The starting design is an 81-residue helical minibinder, modelled against a RidA family protein from Marinicauda. All structures and outcomes here come from computation, and none has been measured in an experiment.

Target sequence: MRAARFSVSSLALCGAMMLGACGQEREPEASEPASASLSEVRSGTLGAYRTLAEAGDLVFVSAVTAPADETGRIPGDVESQTGAALTVLDEVLRDRGLSYETLVFTRVMIVAETGEIDSAGFTRAWQRAFGTRLRPHAPARSVVGIAALPQPGARVAIEAVAHVPGQPREETE

Starting binder sequence: SREEAEREIAEILEELAELFRPGRSFEAFGGRSLLRDYAQDFLKFAKENGISPSRALELIGEFGEVLADFYEEVREVIRRR

Structure prediction before any mutation:
């Protein structure tokens, strides 16, 4: 369910919101999200998780993928799925007031078909977002080949850690 | 100098053109957010180096269709004052 929600136009509604608790109390289910929090716990066929989890000045971002098409499959090759996943990551970051420049770490998981990954396709997409003359920032990164991702057709998933902007932590005071 | 600034802008634009060959849209790889970020950063660089917004657009325009999506996003950022 959750993977499907990242992948299809979000129809998955309703499982969670229902709601006519008797004792009153839909409030407990709404109070934690505080009505706008991207930290809301999500649940579905893959179990509970948060899109973002914060600890101090670090924000941990659950892995994102390219969106699925109407059949529930994620289309495209590694290059196109990397670009689309980066777009989703950007949207998640911006919803929290962050940006690619706040990323300090990413892990990229690429499905290895026939024992190898399409690292050239991945790199072509990646280098458009990071390390250019106008946008020189790049996060720490690991890239690994994996056997599969849960969403049909998925070839690329990106998890990340961001730092909340504030005073730069210089060590040279 | 202005001449040095325009040379540096041309180098930046050549990099962007190469990164997005063969004419793939910026939208495909970062949606409007990434394309807008590049447009804003480019205009900031141009301003810091004394290049007017209209001159900056002229320089992008010299790349023709290769940077057409970027041209339009820069133009839109300029117009949204």
């Amino acid at each position: 369910m959750r993977a499907a929600r990242f992948s299809v136009s979000s129809l998955a509604l309703c499982g969670a919101m229902m709601l006519g608790a008797c004792g009153q109390e839909r409030e407990p289910e709404a109070s934690e999200p505080a009505s706008a929090s991207l930290s809301e716990v999500r649940s579905g066929t893959l179990g509970a998780y948060r899109t973002l989890a914060e600890a101090g000045d670090l924000v941990f971002v659950s892995a994102v993928t390219a969106p699925a098409d109407e059949t529930g499959r994620i289309p495209g090759d590694v290059e196109s799925q990397t670009g689309a996943a980066l777009t989703v990551l950007d949207e998640v970051l911006r919803d929290r007031g962050l940006s690619y420049e706040t990323l300090v770490f990413t892990r990229v998981m690429i499905v290895a078909e026939t024992g190898e990954i399409d690292s050239a396709g991945f790199t072509r997409a990646w280098q458009r977002a990071f390390g250019t003359r106008l946008r020189p920032h790049a996060p720490a990164r690991s890239v690994v080949g994996i056997a599969a991702l849960p969403q049909p057709g998925a070839r690329v998933a990106i998890e990340a850690v961001a730092h909340v902007p504030g005073q730069p932590r210089e060590e040279t005071e | 100098s202005r001449e040095e600034a325009e040379r540096e802008i041309a180098e930046i634009l050549e990099e962007l053109a190469e990164l997005f060959r063969p004419g793939r849209s910026f939208e495909a790889f970062g949606g409007r957010s990434l394309l807008r970020d590049y447009a804003q950063d480019f205009l900031k660089f141009a301003k810091e180096n004394g290049i007017s917004p209209s001159r900056a657009l002229e320089l992008i325009g010299e790349f023709g269709e290769v940077l057409a999506d970027f041209y339009e996003e820069v133009r839109e950022v300029i117009r949204r004052r």

The binder sits on the target through its first two helices and the loop between them. The first helix lies along the target's Gln127 to Leu134, where a helix runs out into a loop. The second reaches from the target's Glu79 and Thr87 across to Leu134 and Arg135. Each step mutates the template, meaning the best design so far, and is judged against it.

We begin with Leu34→Val + Asp37→Glu, in the second helix. Leu34 rests on the target's Tyr100 and Ala129, while Asp37 forms salt bridges with target Arg94 and Arg135 and sits near target Asp90. Is this pair predicted to gain affinity? No, predicted affinity falls. The variant has no reliable placement on the target. Valine is shorter and less suited to a helix, and glutamate moves the charge outward, so either could be responsible.

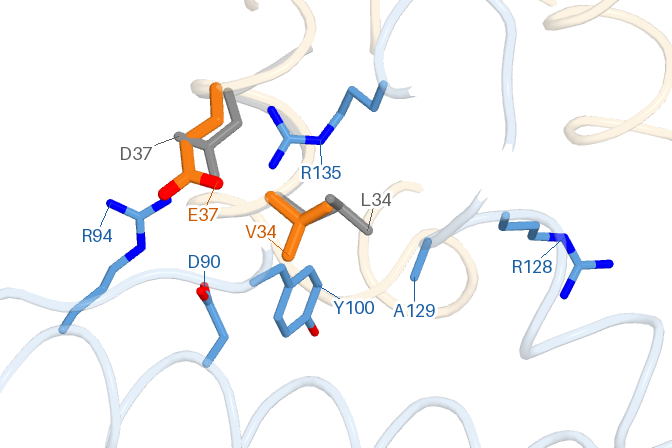
Leu34→Val + Asp37→Glu superimposed near target Arg94, Tyr100, Ala129 and Arg135, with old side chains gray, new ones orange and target residues blue. These views use one predicted model apiece and draw its polar contacts as dashes; the description keeps to bonds found in a majority of the models.

Next is Arg21→Gln + Tyr38→Val. Arg21, in the loop, has no lasting target contact. Tyr38, in the second helix, hydrogen-bonds to the target's Arg128 backbone and Thr132, and lies against Leu134 and Arg135. How is the interaction expected to change? It weakens greatly, and the binding mode becomes uncertain. Losing the tyrosine's ring and hydroxyl is the likelier cause, though the two mutations are not separated.

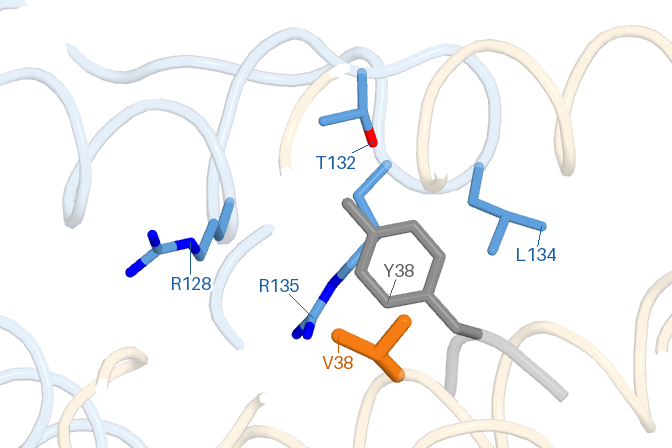
Tyr38→Val beside target Arg128, Thr132, Leu134 and Arg135.

Consider Glu15→His + Ala28→Thr. Glu15, in the first helix, leans on the target's Thr132 and Arg133 and hydrogen-bonds to the Arg133 backbone. Ala28, in the loop, only grazes target Gly83 and Ala84. Is the variant predicted to bind more tightly or more loosely than the template? Much more loosely, with no dependable fit. Histidine may be unable to replace the backbone hydrogen bond, although the threonine could also contribute.

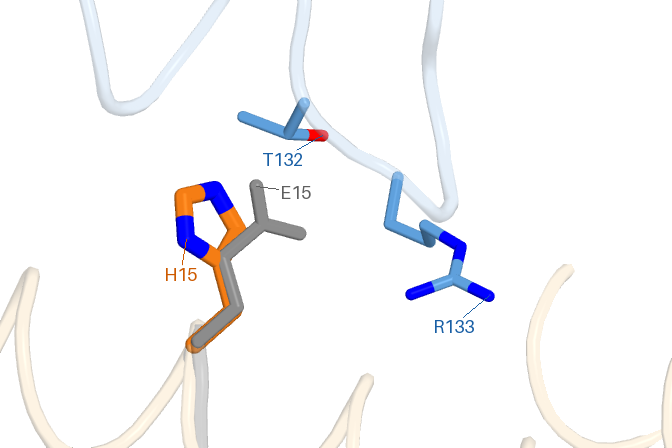
Glu15→His beside target Thr132 and Arg133.

Glu15→Val changes that same glutamate alone, at its contact with target Thr132 and Arg133. Does it impair predicted binding? Yes, severely, and the binder finds no settled position. Valine's side chain cannot hydrogen-bond, and neither replacement keeps the negative charge. Both results suggest that this stretch of target backbone favors a carboxylate.

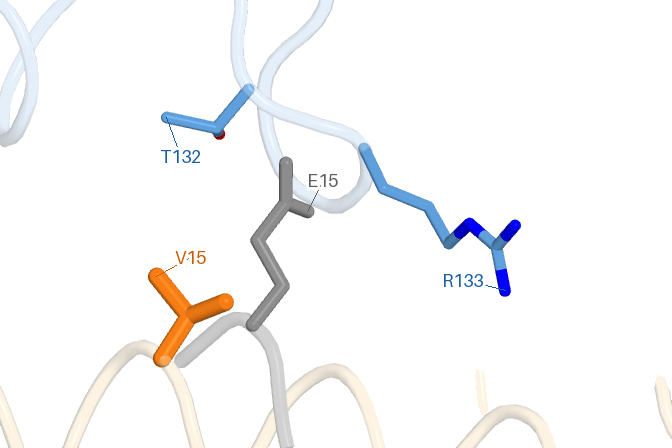
Glu15→Val beside target Thr132 and Arg133.

Now take Glu8→Gln + Phe20→Arg. Glu8, in the first helix, just brushes the target's Arg133, and Phe20, in the loop, rests against target Arg128. Would this be a gain or a loss for predicted binding? A large loss, leaving no trustworthy complex to inspect. Both mutations make the binder more positive beside target arginines, so repulsion is plausible, but neither can be singled out.

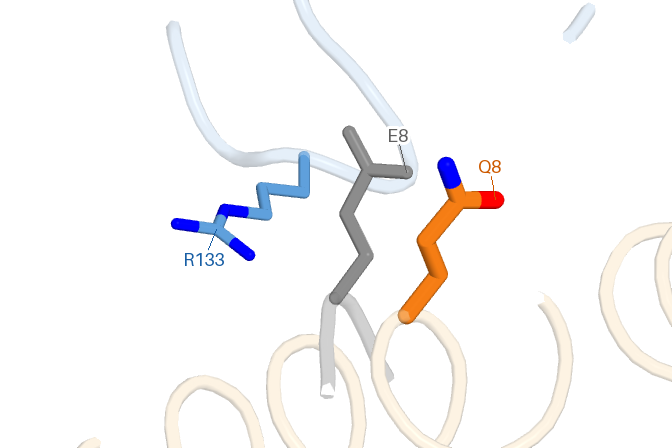
Glu8→Gln beside target Arg133.

Asp41→Lys reverses a charge in the second helix, where the aspartate forms a salt bridge with the target's Arg135. Does the variant represent an improvement in predicted binding? Yes, a large one, and it becomes the template. Lys41 lies against target Tyr100, Leu134 and Arg135, so packing by its long side chain may outweigh the lost salt bridge. Its neighbors adjust too: binder Leu34 leaves target Ala129, and binder Asp37 gives up target Arg94 but escapes the like charge of target Asp90.

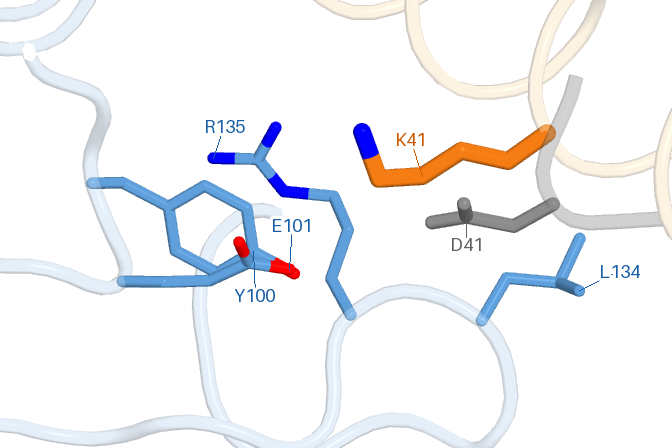
Asp41→Lys among target Tyr100, Glu101, Leu134 and Arg135.

Gly31→Ile adds a branched side chain early in the second helix, where the template's glycine makes no steady target contact. Is it predicted to raise affinity? No, it lowers it sharply, and the binder's placement becomes doubtful. The contacts do not explain this. In this template, the added bulk may disturb the neighboring loop.

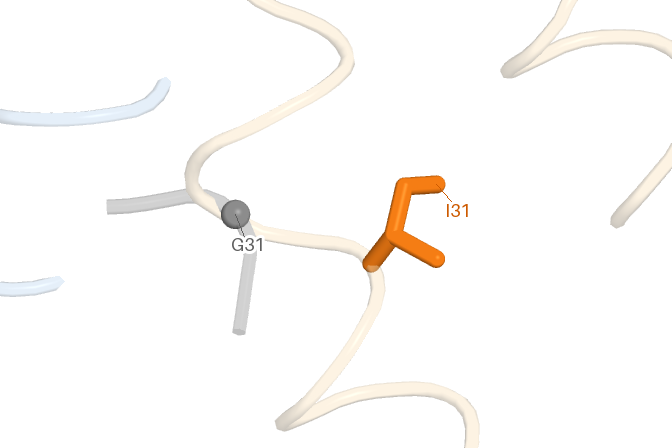
Gly31→Ile with the designs superimposed and no target residue close enough to draw.

The following step is Leu19→Met + Leu34→Met. Leu19, in the first helix, touches the target's Gln127 and Arg128, with a backbone hydrogen bond to the latter. Leu34 now rests on target Arg128 and Arg135. What is this expected to do to the interaction? Weaken it. Met19 contacts target Arg128 and Thr132 but lacks the hydrogen bond, and Met34 trades target Arg128 for Ala129. The flexible methionines may fit less snugly, though their separate effects are unknown.

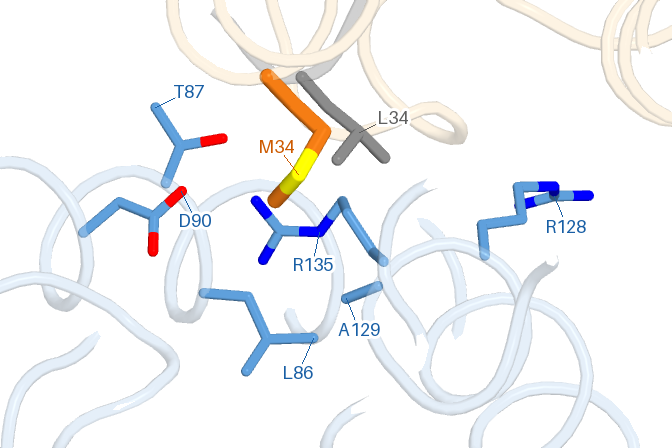
Leu34→Met near target Thr87, Arg128, Ala129 and Arg135.

Gly30→Ala + Tyr38→Leu alters two sites in the second helix. Gly30 makes a backbone hydrogen bond to the target's Thr87, and Tyr38 still bonds to target Arg128 and Thr132. Should we expect tighter or looser binding? Far looser, with no convincing docked arrangement. Leucine is hydrophobic but cannot supply the tyrosine's hydrogen bonds. That makes it a suspect, although this step cannot clear the alanine.

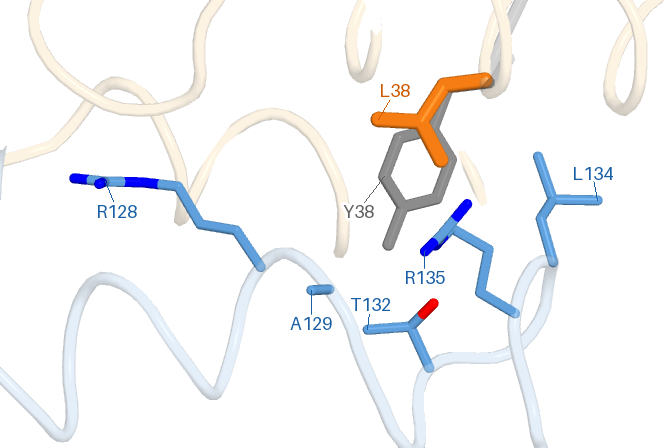
Tyr38→Leu superimposed near target Arg128, Thr132, Leu134 and Arg135.

In Phe20→Tyr + Ser33→Ala, the phenylalanine starts against the target's Arg128, and the serine, in the second helix, lightly touches target Thr87 and Arg94. Is predicted binding impaired? No, it stays about the same, and the template is kept. Tyr20 has no persistent target contact and Ala33 skims target Thr87, while binder Leu34 and Tyr38 gain packing on target Ala129 and Thr132, respectively. Small losses and gains may cancel.

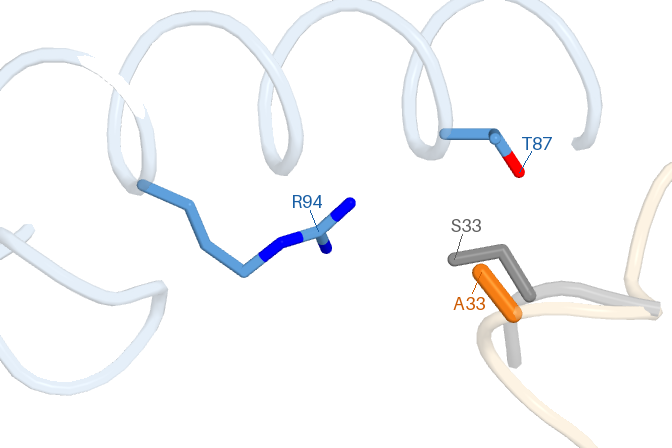
Ser33→Ala beside target Thr87 and Arg94.

Asp37→Thr replaces the binder's salt-bridge partner for target Arg135 with a neutral residue. Is that a predicted gain or loss? A heavy loss, and no clear binding mode emerges. Threonine removes the charge and is an awkward helix residue. Since the variant containing glutamate also fared worse, aspartate's short reach may matter along with its charge.

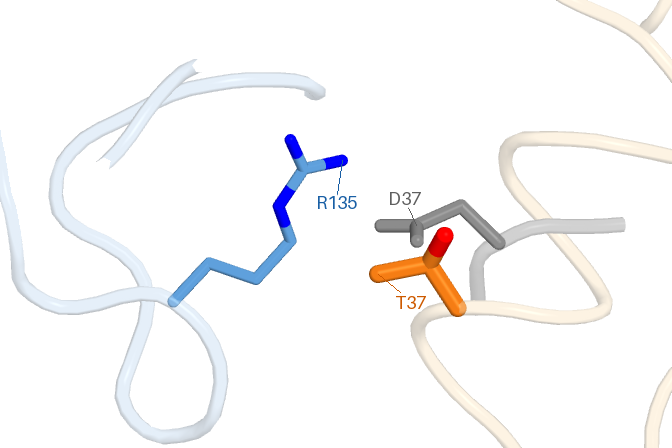
Asp37→Thr beside target Arg135.

Tyr38→Asn puts a small polar residue in place of the ring that spans target Arg128, Thr132, Leu134 and Arg135. Does modelled binding improve? No, it regresses greatly. Asn38 makes only glancing contact with target Leu134 and Arg135, and both hydrogen bonds are gone. A new salt bridge from binder Lys41 to target Glu101 does not compensate. Together with the valine and leucine variants, this suggests the site needs both bulk and a far-reaching hydroxyl.

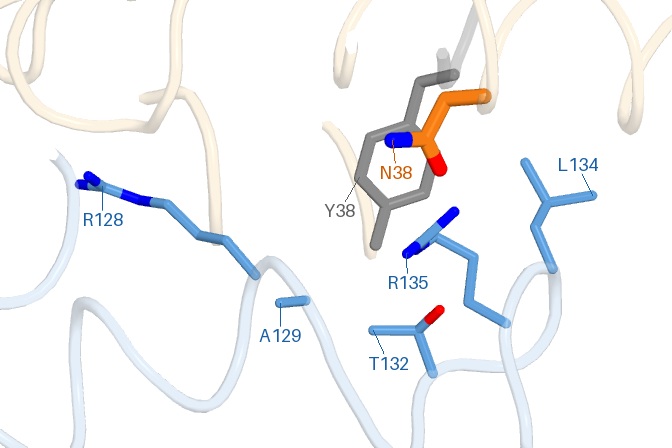
Tyr38→Asn near target Arg128, Thr132, Leu134 and Arg135.

Now comes Gly30→Ala + Phe42→Leu. Gly30 has its backbone bond to target Thr87, and Phe42, in the second helix, sits against target Leu134. Does the pair gain predicted affinity? Yes, and this variant becomes the template. Ala30 only grazes target Thr87, Leu42 keeps the Leu134 contact, and binder Leu34 and Tyr38 add packing on target Ala129 and Thr132, respectively. Alanine may steady the helix or leucine may let it seat better. Either way, Ala30 is tolerated here, which points to Leu38 as the trouble in the earlier pairing.

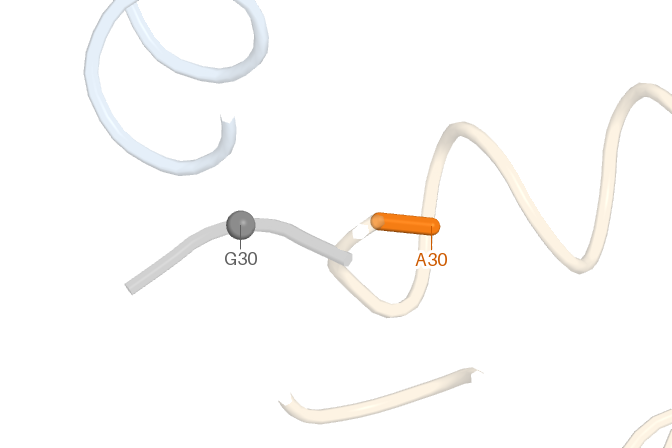
Gly30→Ala with the designs superimposed and no target residue close enough to draw.

Asn49→Arg + Asp69→Glu changes residues in the binder's second and fourth helices, neither in steady contact with the target. How should the interaction respond? It is predicted to stay much as it is, so the template stands. The new side chains also stay clear of the target, which probably explains the result, and contacts elsewhere shift only a little.

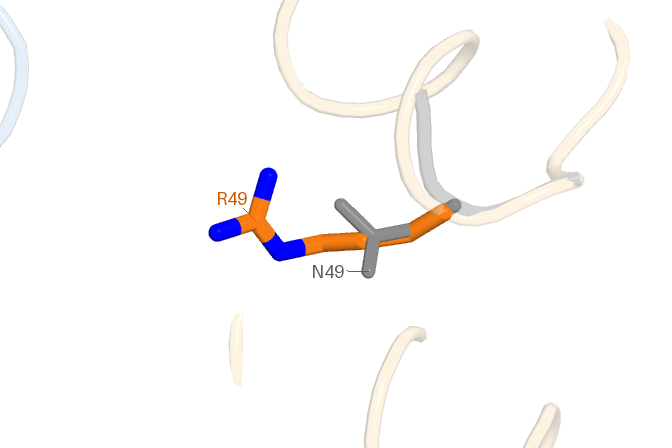
Asn49→Arg with the designs superimposed and no target residue close enough to draw.

Ser25→Asp + Ala28→Asp places two negative charges in the loop, at positions with no regular target contact in the template. Is binding predicted to be tighter or looser? Tighter, and both mutations are carried forward. Asp25 forms a salt bridge with target Arg128, despite lying near target Glu79, and Asp28 hydrogen-bonds to target Ser80. Binder Arg21 also pairs with Glu79, though it approaches target Arg124. The new polar links probably help anchor the loop, but the credit cannot be divided.

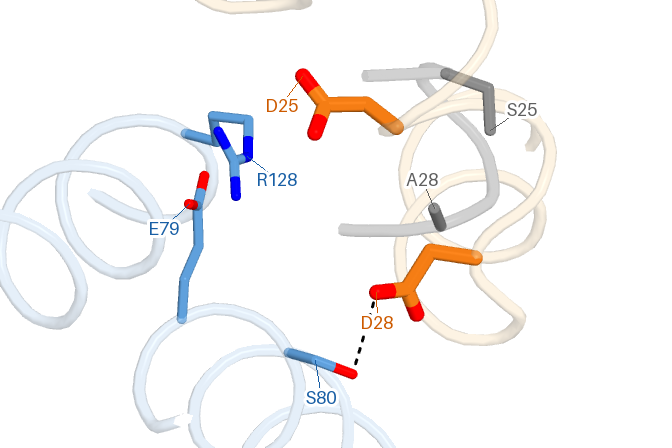
Ser25→Asp + Ala28→Asp near target Glu79, Ser80 and Arg128.

Glu11→Asp + Ile12→Asp moves to the first helix. Glu11 lies along the target's Arg133 and forms a salt bridge with it, while Ile12 covers target Arg133 and Leu134. Does this harm predicted binding? Yes, badly, and the complex can no longer be modelled with confidence. Asp11 may fall short of the arginine, Asp12 puts charge against a hydrophobic side chain, and adjacent aspartates may weaken the helix.

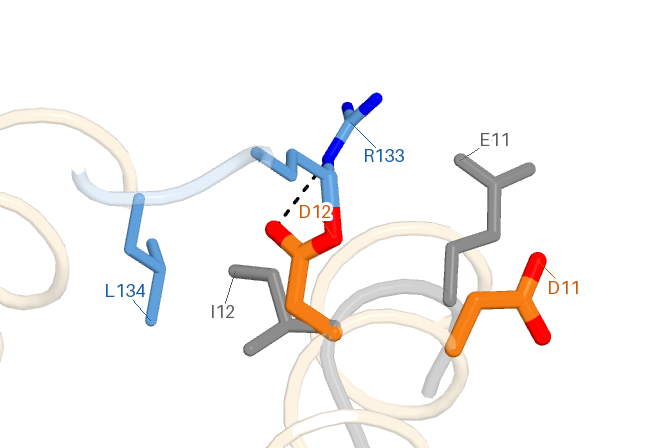
Glu11→Asp + Ile12→Asp beside target Arg133 and Leu134.

Consider Arg24→Asp + Gly31→Ile. Arg24, in the loop, forms salt bridges with the target's Asp77 and Glu79, while Gly31 has no lasting target contact. Would this be a predicted gain or loss? A gain, and it becomes the template. Asp24 pairs with target Arg128, although it lies near target Glu79, and Ile31 brushes Arg128. Binder Arg21 loses its bridge to Glu79, but two like-charge encounters ease: binder Arg21 with target Arg124, and binder Asp25 with Glu79. Ile31 alone was very harmful in an earlier template, so the altered loop may now accommodate it. Whether it helps is unresolved.

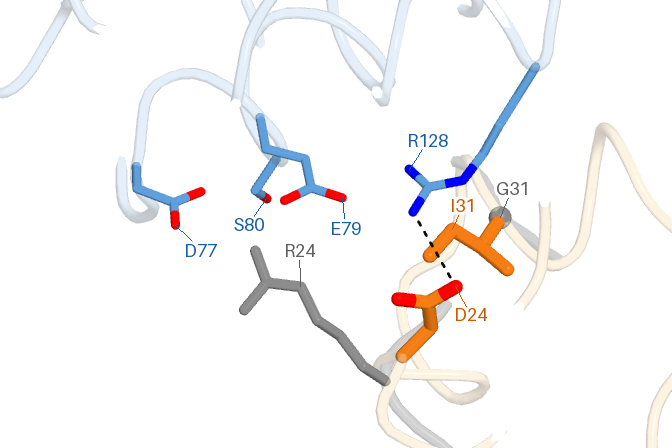
Arg24→Asp + Gly31→Ile near target Asp77, Glu79, Ser80 and Arg128.

This last template is the best design overall, with a confidently modelled interface and far better predicted binding than the start. It carries Arg24→Asp + Ser25→Asp + Ala28→Asp + Gly30→Ala + Gly31→Ile + Asp41→Lys + Phe42→Leu.

Final binder sequence: SREEAEREIAEILEELAELFRPGDDFEDFAIRSLLRDYAQKLLKFAKENGISPSRALELIGEFGEVLADFYEEVREVIRRR

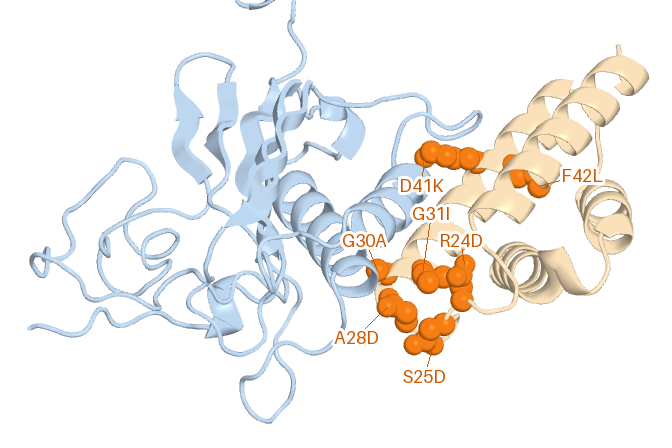
The whole final complex, with the target pale blue, the binder pale orange and side chains that differ from the start shown as orange spheres.

The predictions favor a binder that grips the target from Arg128 to Arg135. The clearest needs, each backed by a single mutation, are binder Glu15 for the target's Arg133 backbone, Asp37 for target Arg135, Tyr38 for hydrogen bonds to target Arg128 and Thr132, and a long lysine at 41 against target Leu134 and Arg135. Paired mutations give softer support for binder Glu11 beside target Arg133, hydrophobic residues at 12 and 42 over target Leu134, leucines at 19 and 34, and an aromatic residue at 20. An acidic binder loop facing target Arg128 is also favored, with Asp24 making that link in the final model.

The changes to avoid are shrinking binder Tyr38, neutralizing Glu15 or Asp37, and probably placing charge at 12 or 20. Bulk at binder position 31 appears to depend on its surroundings. Charge matching alone is an incomplete guide, since the largest predicted gain trades a salt bridge for broader packing.